The starting design was an antibody Fv modelled against a nucleotidyltransferase domain-containing protein from Aquificota. It sat across a target helix and the neighbouring strand, with the heavy chain making most of the contacts. All structures and outcomes described here were computed, and none was measured.

Target sequence: MEIGLDEKTIELLRDFFKEYPKVEKVYLFGSRAKGYYTRGSDIDLLLVAPQMSFSEYLRLYSNLEELDLPYEIDLIKDKELTEEAVEIYSREP

Starting design: VH: EVQLVQSGAEVKKPGESLKISCKGSGYKYTLPFAGWVRQMPGKGLEWMGIIILVDSEARYSPSFQGQVTISADKSISTAYLQWSSLKASDTAMYYCARHQLRDALFSYDIWGQGTMVTVSS VL: DIQMTQSPSTLSASVGDRVTITCRASQSIDDNLAWYQQRPGKAPKLLIYKTSNLLSGVPSRFSGSGSGTEFTLTISSLQPDDFATYYCQHFDEDTAPWTFGQGTKVEIK

Folding the sequences together gives this model.
């Protein structure tokens, strides 16, 4: 499955999330995970960070919104997905 | 200019339902998080709750848990405050407010103009 | 829950006076405190965030200080436009509720 993000954008997101020790994994889902995205499509991310407090999550989301990316990023946390997802970040190799 | 525009004043009877809105607009405006604040006539400010618009994740002050519903429609940058059955004690001014980002996250830098809700027989 | 107590509840002062308002938290909130001004009939507006950071466009006569449990808002030289009610609000890092102080009404003598 080809994902709808270039490698530069993926690396920027990885660099962002590695600064947050409580982030365990991040998944891409939605149209970009399935490879049939449009140029203006949102980036749909699932954050796996069960030890992260609500306030820490707000800080992370706030900082993510400040990234200078040409996409809208929709972040959700610790939810069950009913669709395919692609792991784009893991704290443990 | 970034602003929050709330729905208009409401005059209701006890037992009626109500949903009021708070819409964000402006150049490059985003509304990722919105707070709701109550001010009863002649009284101070009371924090009611917060919502993360994209995942509709809400947190409530214990005083308001189960008393109101906070919801959102991210696609139109709108947060909502809703009662299933109004009481006379719900008579108040209701403000929505935007959280600042980054280090200022824990402050409300932009406020709506307020929605006056009057509940009387 | 963290309780926020402001003092005084009401304050009378003349134009040009130095005015100080105190806000106390029932437990430490580090520097997670904001100050708001509300003029009669208007929505609140943010003056200071994170204890001492002046929001852009707020006059420099406003300043904030403190840490832990005790915080102050100072108006160095009161102006006619400063007649208002002032509120502090904490933002405890873990969870809500993020409560307001009860308010301090500043009346021009």
């Amino acid at each position: 499955m080809e994902i709808g993000l270039d490698e530069k954008t993926i690396e920027l997101l990885r660099d962002f999330f590695k600064e947050y020790p409580k982030v365990e994994k991040v998944y891409l889902f939605g149209s970009r995970a399935k490879g049939y995205y449009t140029r203006g499509s949102d980036i749909d991310l699932l954050l796996v960070a069960p030890q992260m407090s609500f306030s820490e999550y707000l800080r992370l989301y706030s900082n993510l919104e400040e990234l200078d990316l040409p996409y809208e990023i929709d972040l959700i946390k610790d939810k069950e997905l009913t669709e395919e997802a692609v792991e784009i970040y893991s704290r443990e190799p | 200019e970034v602003q929050l525009v709330q729905s208009g004043a409401e005059v209701k009877k006890p037992g009626e339902s109500l949903k009021i809105s708070c819409k964000g607009s402006g150049y490059k405006y985003t509304l990722p998080f919105a707070g709701w604040v109550r001010q009863m006539p002649g009284k101070g400010l009371e924090w009611m709750g917060i919502i993360i618009l994209v995942d509709s994740e809400a947190r409530y002050s214990p005083s308001f848990q189960g008393q109101v519903t906070i919801s959102a429609d991210k696609s139109i940058s709108t947060a909502y405050l809703q009662w299933s059955s109004l009481k006379a004690s719900d008579t108040a001014m209701y403000y929505c407010a935007r959280h600042q980002l980054r280090d200022a996250l824990f402050s409300y830098d932009i406020w709506g103009q307020g929605t006056m809700v009057t509940v009387s027989s | 829950d963290i309780q926020m107590t402001q003092s005084p509840s009401t304050l009378s002062a003349s134009v040009g006076d130095r005015v100080t308002i105190t806000c106390r938290a029932s437990q430490s909130i580090d520097d997670n405190l904001a100050w708001y001004q509300q003029r009669p009939g208007k929505a609140p507006k943010l003056l200071i965030y994170k204890t001492s950071n002046l929001l852009s466009g707020v006059p420099s006569r406003f300043s904030g200080s403190g840490s832990g449990t005790e915080f102050t808002l100072t108006i160095s030289s009161l102006q006619p436009d400063d007649f208002a009610t002032y509120y502090c609000q904490h933002f405890d890092e873990d969870t809500a509720p993020w409560t307001f102080g009860q308010g301090t009404k500043v009346e021009i003598k």

Binder residues carry the prefix H: (heavy) or L: (light), and unprefixed residues belong to the target. Numbering is sequential along each chain.

H:Phe33, H:Ile50 and H:Ile52 covered a hydrophobic helix face formed by Phe54, Tyr57, Leu58 and Tyr61. Nearby, H:Asp55 hydrogen-bonded to Tyr57, H:Glu57 paired with Lys79, and the framework residue H:Lys74 reached an acidic cluster of Asp42, Glu72 and Asp74. CDR-H3 lay along the helix from Ser55 to Glu66, while L:Glu93 formed a salt bridge with Arg59.

In the first trial, the binding prediction for H:Phe33→Ser was a loss. The CDR-H1 phenyl ring had rested against Leu58, Tyr61 and Ser62. The variant could not be placed reliably, but a small polar side chain would probably leave this hydrophobic patch uncovered.

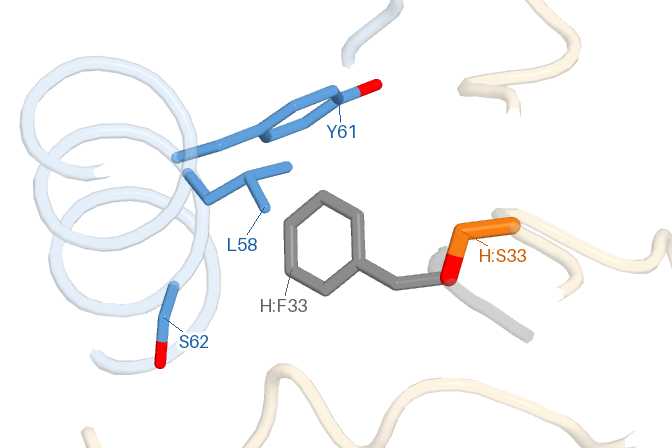
H:Phe33→Ser, with the old side chain in gray, the new one in orange and target residues Leu58, Tyr61 and Ser62 in blue. Throughout, dashed lines are the polar contacts of just the one model drawn; the discussion ignores those that don't recur across predictions.

With H:Leu101→Gly, computed binding came out about equal to that of the running best, still the starting design. This CDR-H3 leucine had lain against Ser62 and Glu66, whereas glycine hydrogen-bonded to Glu66 through its backbone. New packing of H:Pro32 on Tyr61 and H:Val54 on Ile76 may have offset the missing side chain. Leucine was retained.

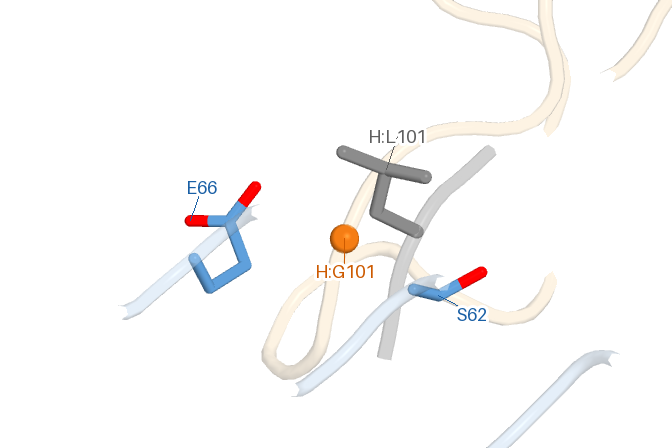
H:Leu101→Gly beside target Ser62 and Glu66.

The H:Phe33→Tyr variant, set against the running best, was a weaker predicted binder. Its pose was too uncertain to assign contacts. Tyrosine adds only a hydroxyl, so the site beside Leu58 and Tyr61 may have lacked the room or a polar partner for it.

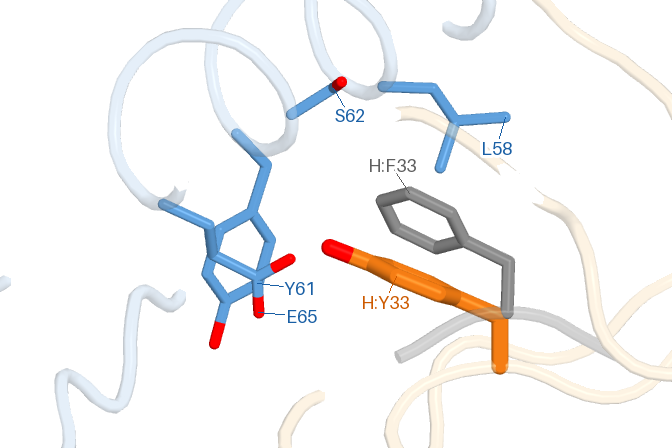
H:Phe33→Tyr with target Leu58, Tyr61, Ser62 and Glu65.

The swap H:Asp55→Phe was predicted to underperform the running best. In CDR-H2, aspartate had hydrogen-bonded to Tyr57 and sat against Ile76 and Lys79. No dependable pose emerged for phenylalanine, which could neither make that bond nor complement the lysine's charge.

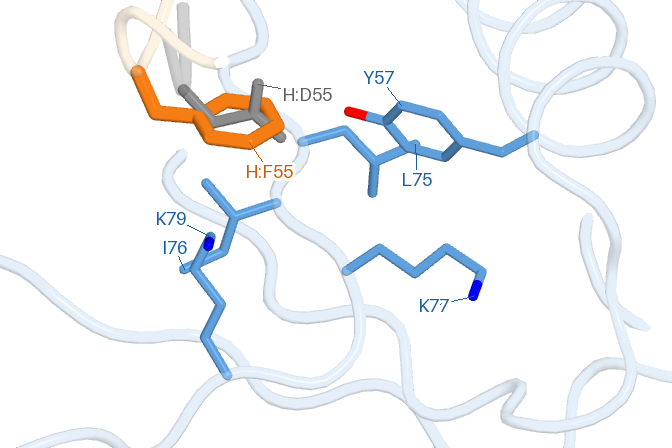
H:Asp55→Phe among target Tyr57, Ile76, Lys77 and Lys79.

Modelled binding after H:Leu101→Phe was essentially unchanged, and the swap was dropped. Phenylalanine stayed against Ser62 and added a backbone hydrogen bond to it, but gave up Glu66. Elsewhere, H:Val54 met Ile76 while H:Phe106 left Ser55, suggesting an even exchange.

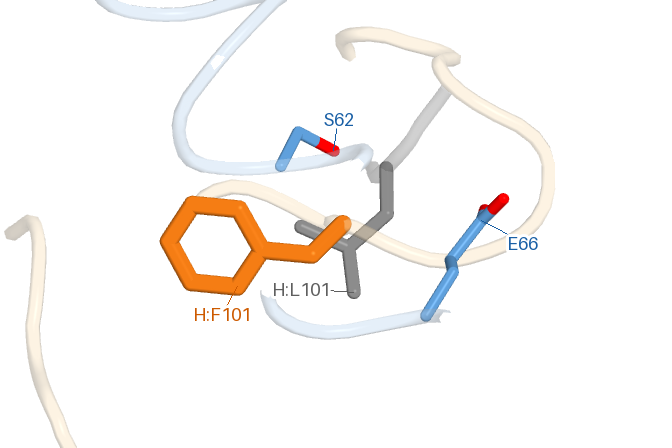
H:Leu101→Phe beside target Ser62 and Glu66.

The binding prediction for H:Leu105→Gly was a gain, and this variant became the running best. Leucine had pressed against Leu58 and Arg59, whereas glycine only grazed Arg59. H:His99 now reached Leu58, L:Trp98 replaced H:Phe106 against Ser55, and L:Asp94 came near the like-charged Glu56. Removing bulk and freeing the backbone may have let CDR-H3 settle more comfortably on the helix.

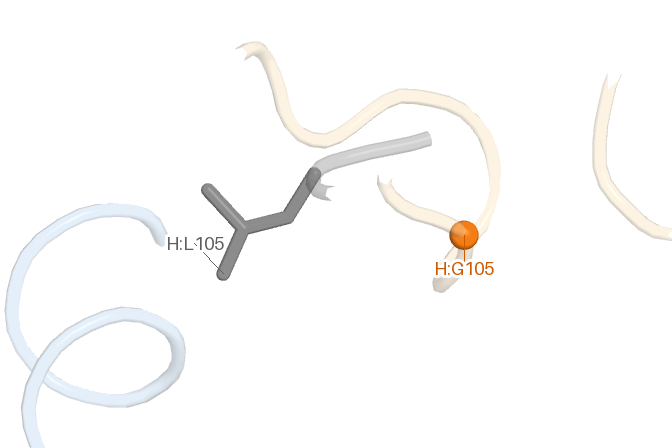
H:Leu105→Gly, with the earlier binder superimposed on the new pose and no target residue near enough to draw.

With H:Phe33→Met, predicted binding came out weaker than for the running best. The ring had contacted Leu58 and Tyr61 in this design, while methionine contacted Leu58 and Ser62. A flexible hydrophobic chain apparently could not replace the contact between two aromatic rings.

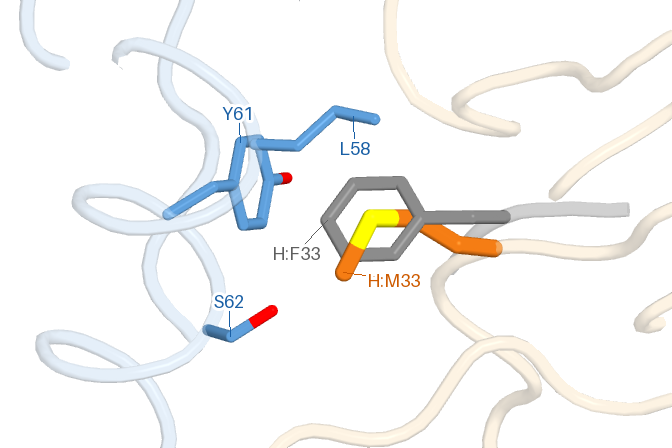
H:Phe33→Met with target Leu58, Tyr61 and Ser62.

The H:Thr30→Arg variant was a stronger predicted binder than the running best and replaced it. Threonine in CDR-H1 had scarcely reached Glu72. Arginine lay against that residue, formed salt bridges with Glu65, Glu72 and Asp74, and hydrogen-bonded to the Ile73 backbone. Its length and positive charge suited this acidic patch, probably outweighing the lost packing of H:Val54 on Tyr61 and L:Trp98 on Ser55.

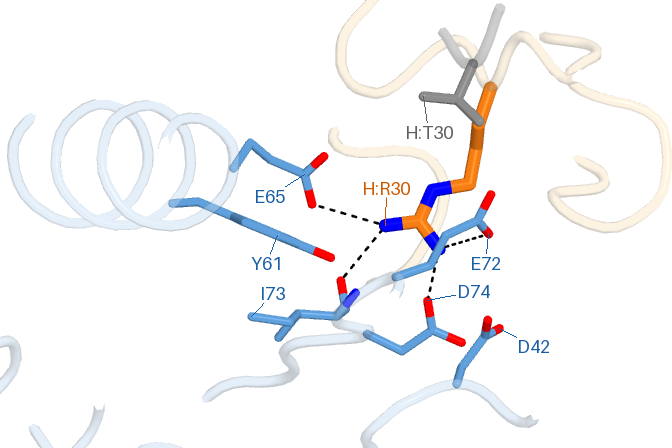
H:Thr30→Arg among target Asp42, Tyr61, Glu65, Glu72, Ile73 and Asp74.

The swap H:Leu101→Asn underperformed the running best in computed binding. Leucine's packing on Ser62 gave way to faint contact with Ser62 and Glu66. The light chain gained backbone hydrogen bonds to Arg59 and Ser53, but H:Asp55 lost its hold on Tyr57 and its backbone bond to Lys79. Part of the cost may therefore have arisen away from the swapped residue.

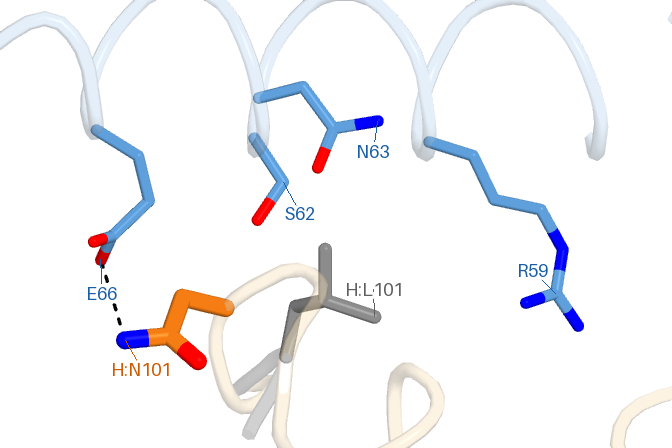
H:Leu101→Asn with target Arg59, Ser62, Asn63 and Glu66.

Predicted binding after H:Phe33→Leu was sharply reduced. Leucine kept the Leu58 contact but missed Tyr61. H:Arg30 also lost its salt bridge to Glu72, and H:Asp55 loosened from Tyr57 and Lys79, suggesting that the ring helped to seat its neighbours.

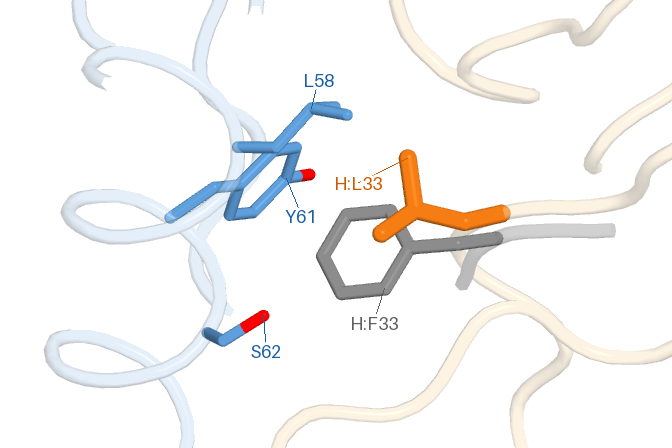
H:Phe33→Leu with target Leu58, Tyr61 and Ser62.

The binding prediction for H:Phe33→Val was a large loss. The short, branched side chain likewise reached Leu58 but not Tyr61, and H:Asp55 lost its backbone bond to Lys79. A salt bridge gained between H:Lys74 and Asp42 did not compensate.

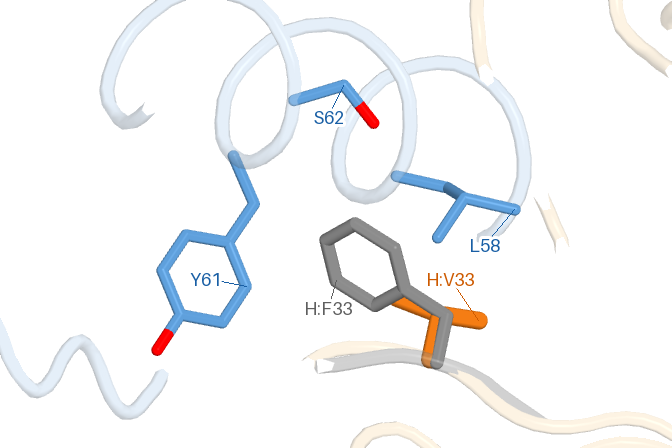
H:Phe33→Val with target Leu58, Tyr61 and Ser62.

With L:Asp94→Thr, modelled binding came out level with the running best, so aspartate stayed. This CDR-L3 residue had only brushed Ser55, and threonine brushed Ser53 and Ser55. Neither seemed engaged enough for the difference in charge to matter.

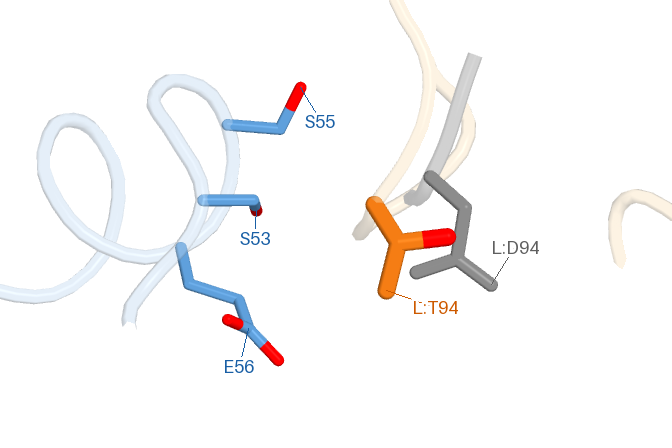
L:Asp94→Thr near target Ser53, Ser55 and Glu56.

The H:Leu101→Ala variant was predicted to bind about as well as the running best and was not adopted. A backbone hydrogen bond to Ser62 replaced leucine's packing there. H:Phe106 regained Ser55, while H:Asp55 lost its backbone bond to Lys79, changes that apparently balanced.

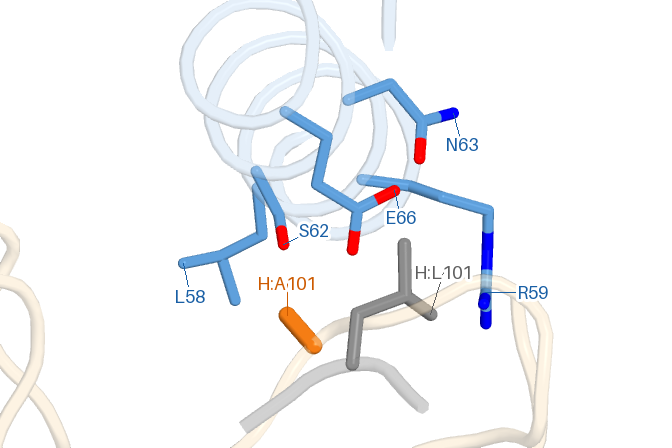
H:Leu101→Ala with target Leu58, Arg59, Ser62, Asn63 and Glu66.

The swap L:Asp92→Leu outperformed the running best in predicted binding and was carried forward. Aspartate had made only marginal contact with Ser55, and leucine had no consistent target contact, so the effect was probably indirect. L:Glu93 now packed against Ser55, the L:Asp94 backbone hydrogen-bonded to it, and H:Leu101 reached Asn63, although L:Trp98 left Phe54. Removing a charge from the acidic CDR-L3 may have eased its approach to the helix near Glu56.

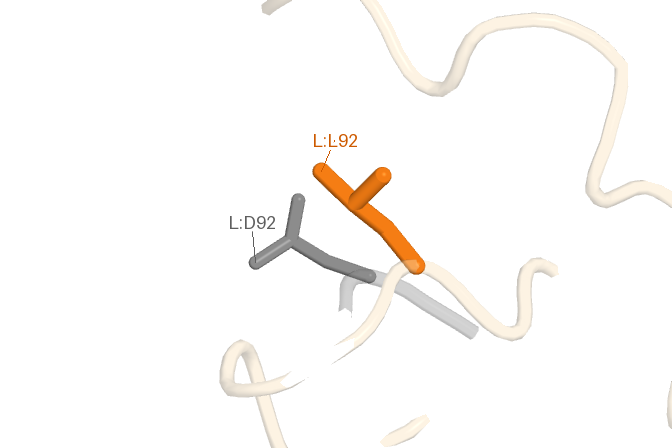
L:Asp92→Leu, with no target residue close enough to be shown.

Computed binding after H:Leu101→Gly, now made in the updated running best, was greatly reduced. Leucine had lain against Ser62 and Asn63, whereas glycine only skimmed Glu66. Despite some new packing by H:Val54 and H:Glu57, H:Asp55 lost its packing on Tyr57, its bond to the Lys77 backbone and its salt bridge with Lys79. L:Glu93 also approached the like-charged Glu56. A swap that was neutral in the starting design had become costly, perhaps because the intervening swaps had changed how the binder sat.

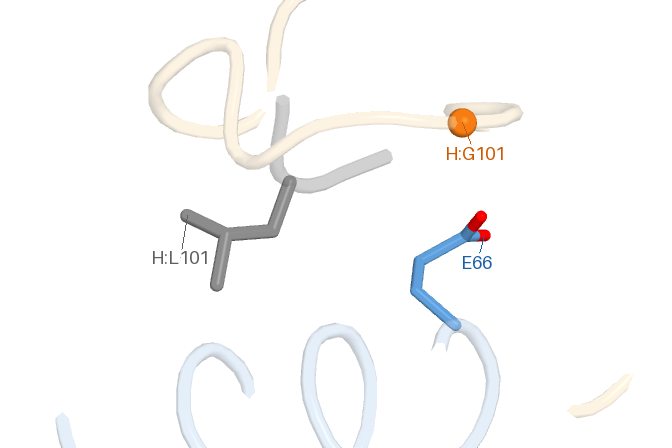
H:Leu101→Gly near target Glu66, with the earlier binder superimposed on the new pose.

The binding prediction for H:Arg102→Lys was no appreciable change, and arginine stayed. Its slight contact with Glu66 disappeared with lysine, as did the packing of H:Leu101 on Asn63. The swap preserved charge at what had become a peripheral CDR-H3 position, which probably explains the tolerance.

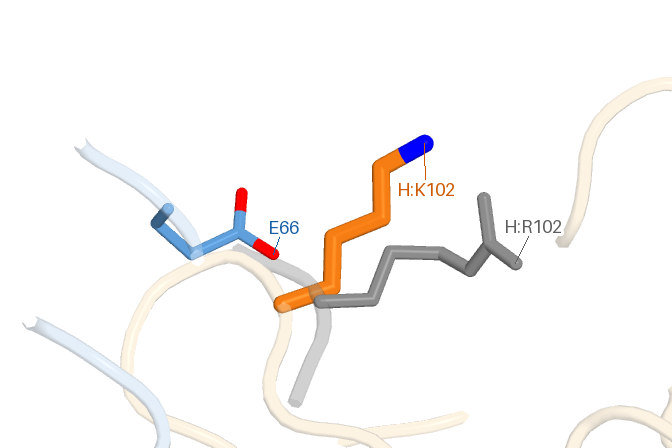
H:Arg102→Lys near target Glu66.

With H:Asp55→Glu, predicted binding came out weaker than for the running best. Glutamate reproduced aspartate's interactions with Tyr57, Ile76, Lys77 and Lys79, so the local contacts did not explain the loss. The longer side chain may have shifted the binder, since H:Val54 gained Tyr61 and L:Trp98 lost Leu58.

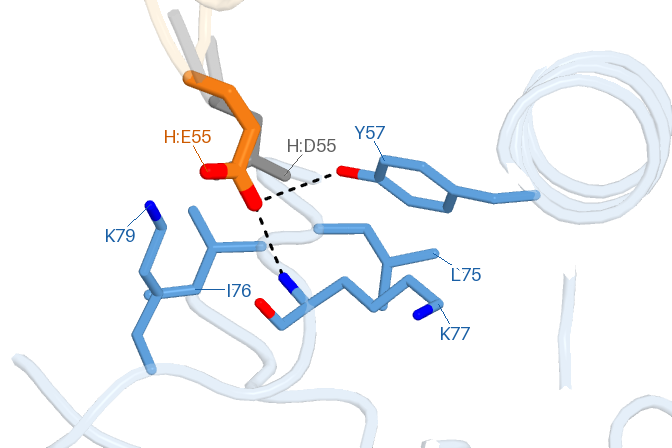
H:Asp55→Glu among target Tyr57, Ile76, Lys77 and Lys79.

The best design overall carried H:Thr30→Arg + H:Leu105→Gly + L:Asp92→Leu. It was predicted to bind far better than the starting design, and its interface was modelled with confidence.

Final design: VH: EVQLVQSGAEVKKPGESLKISCKGSGYKYRLPFAGWVRQMPGKGLEWMGIIILVDSEARYSPSFQGQVTISADKSISTAYLQWSSLKASDTAMYYCARHQLRDAGFSYDIWGQGTMVTVSS VL: DIQMTQSPSTLSASVGDRVTITCRASQSIDDNLAWYQQRPGKAPKLLIYKTSNLLSGVPSRFSGSGSGTEFTLTISSLQPDDFATYYCQHFLEDTAPWTFGQGTKVEIK

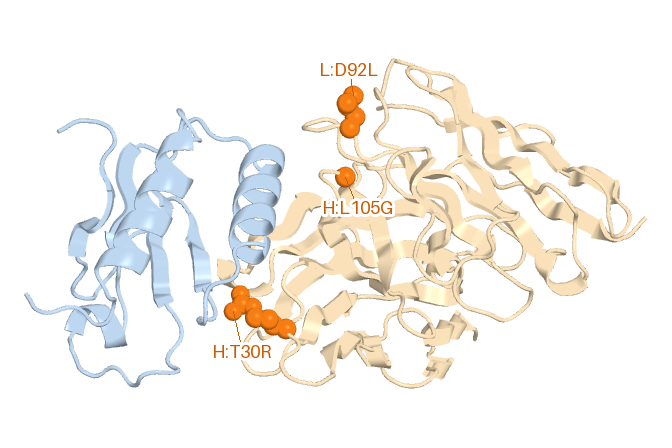
The final complex, with the target in pale blue, the binder in pale orange and the side chains that differ from the start as orange spheres.

Taken together, the predictions favored hydrophobic cover over Phe54, Tyr57, Leu58 and Tyr61, flanked by complementary charges. H:Phe33 and H:Ile52 formed the centre of that cover, supported by H:Ile50, H:His99, H:Phe106 and L:Trp98. The long, positive H:Arg30 suited the patch of Glu65, Glu72 and Asp74, the short, acidic H:Asp55 suited Tyr57 and Lys79, and L:Glu93 paired with Arg59. Glycine at H:105 and leucine at L:92 were also favored, apparently because they let neighbouring residues engage the helix.

The predictions argued against replacing H:Phe33, whether with a small, an aliphatic or even a tyrosine side chain, and against enlarging H:Asp55. Position H:101 was safest as leucine: it tolerated several side chains in earlier designs, but asparagine, and glycine once all the retained swaps were present, lowered predicted binding while loosening H:Asp55 from Tyr57 and Lys79.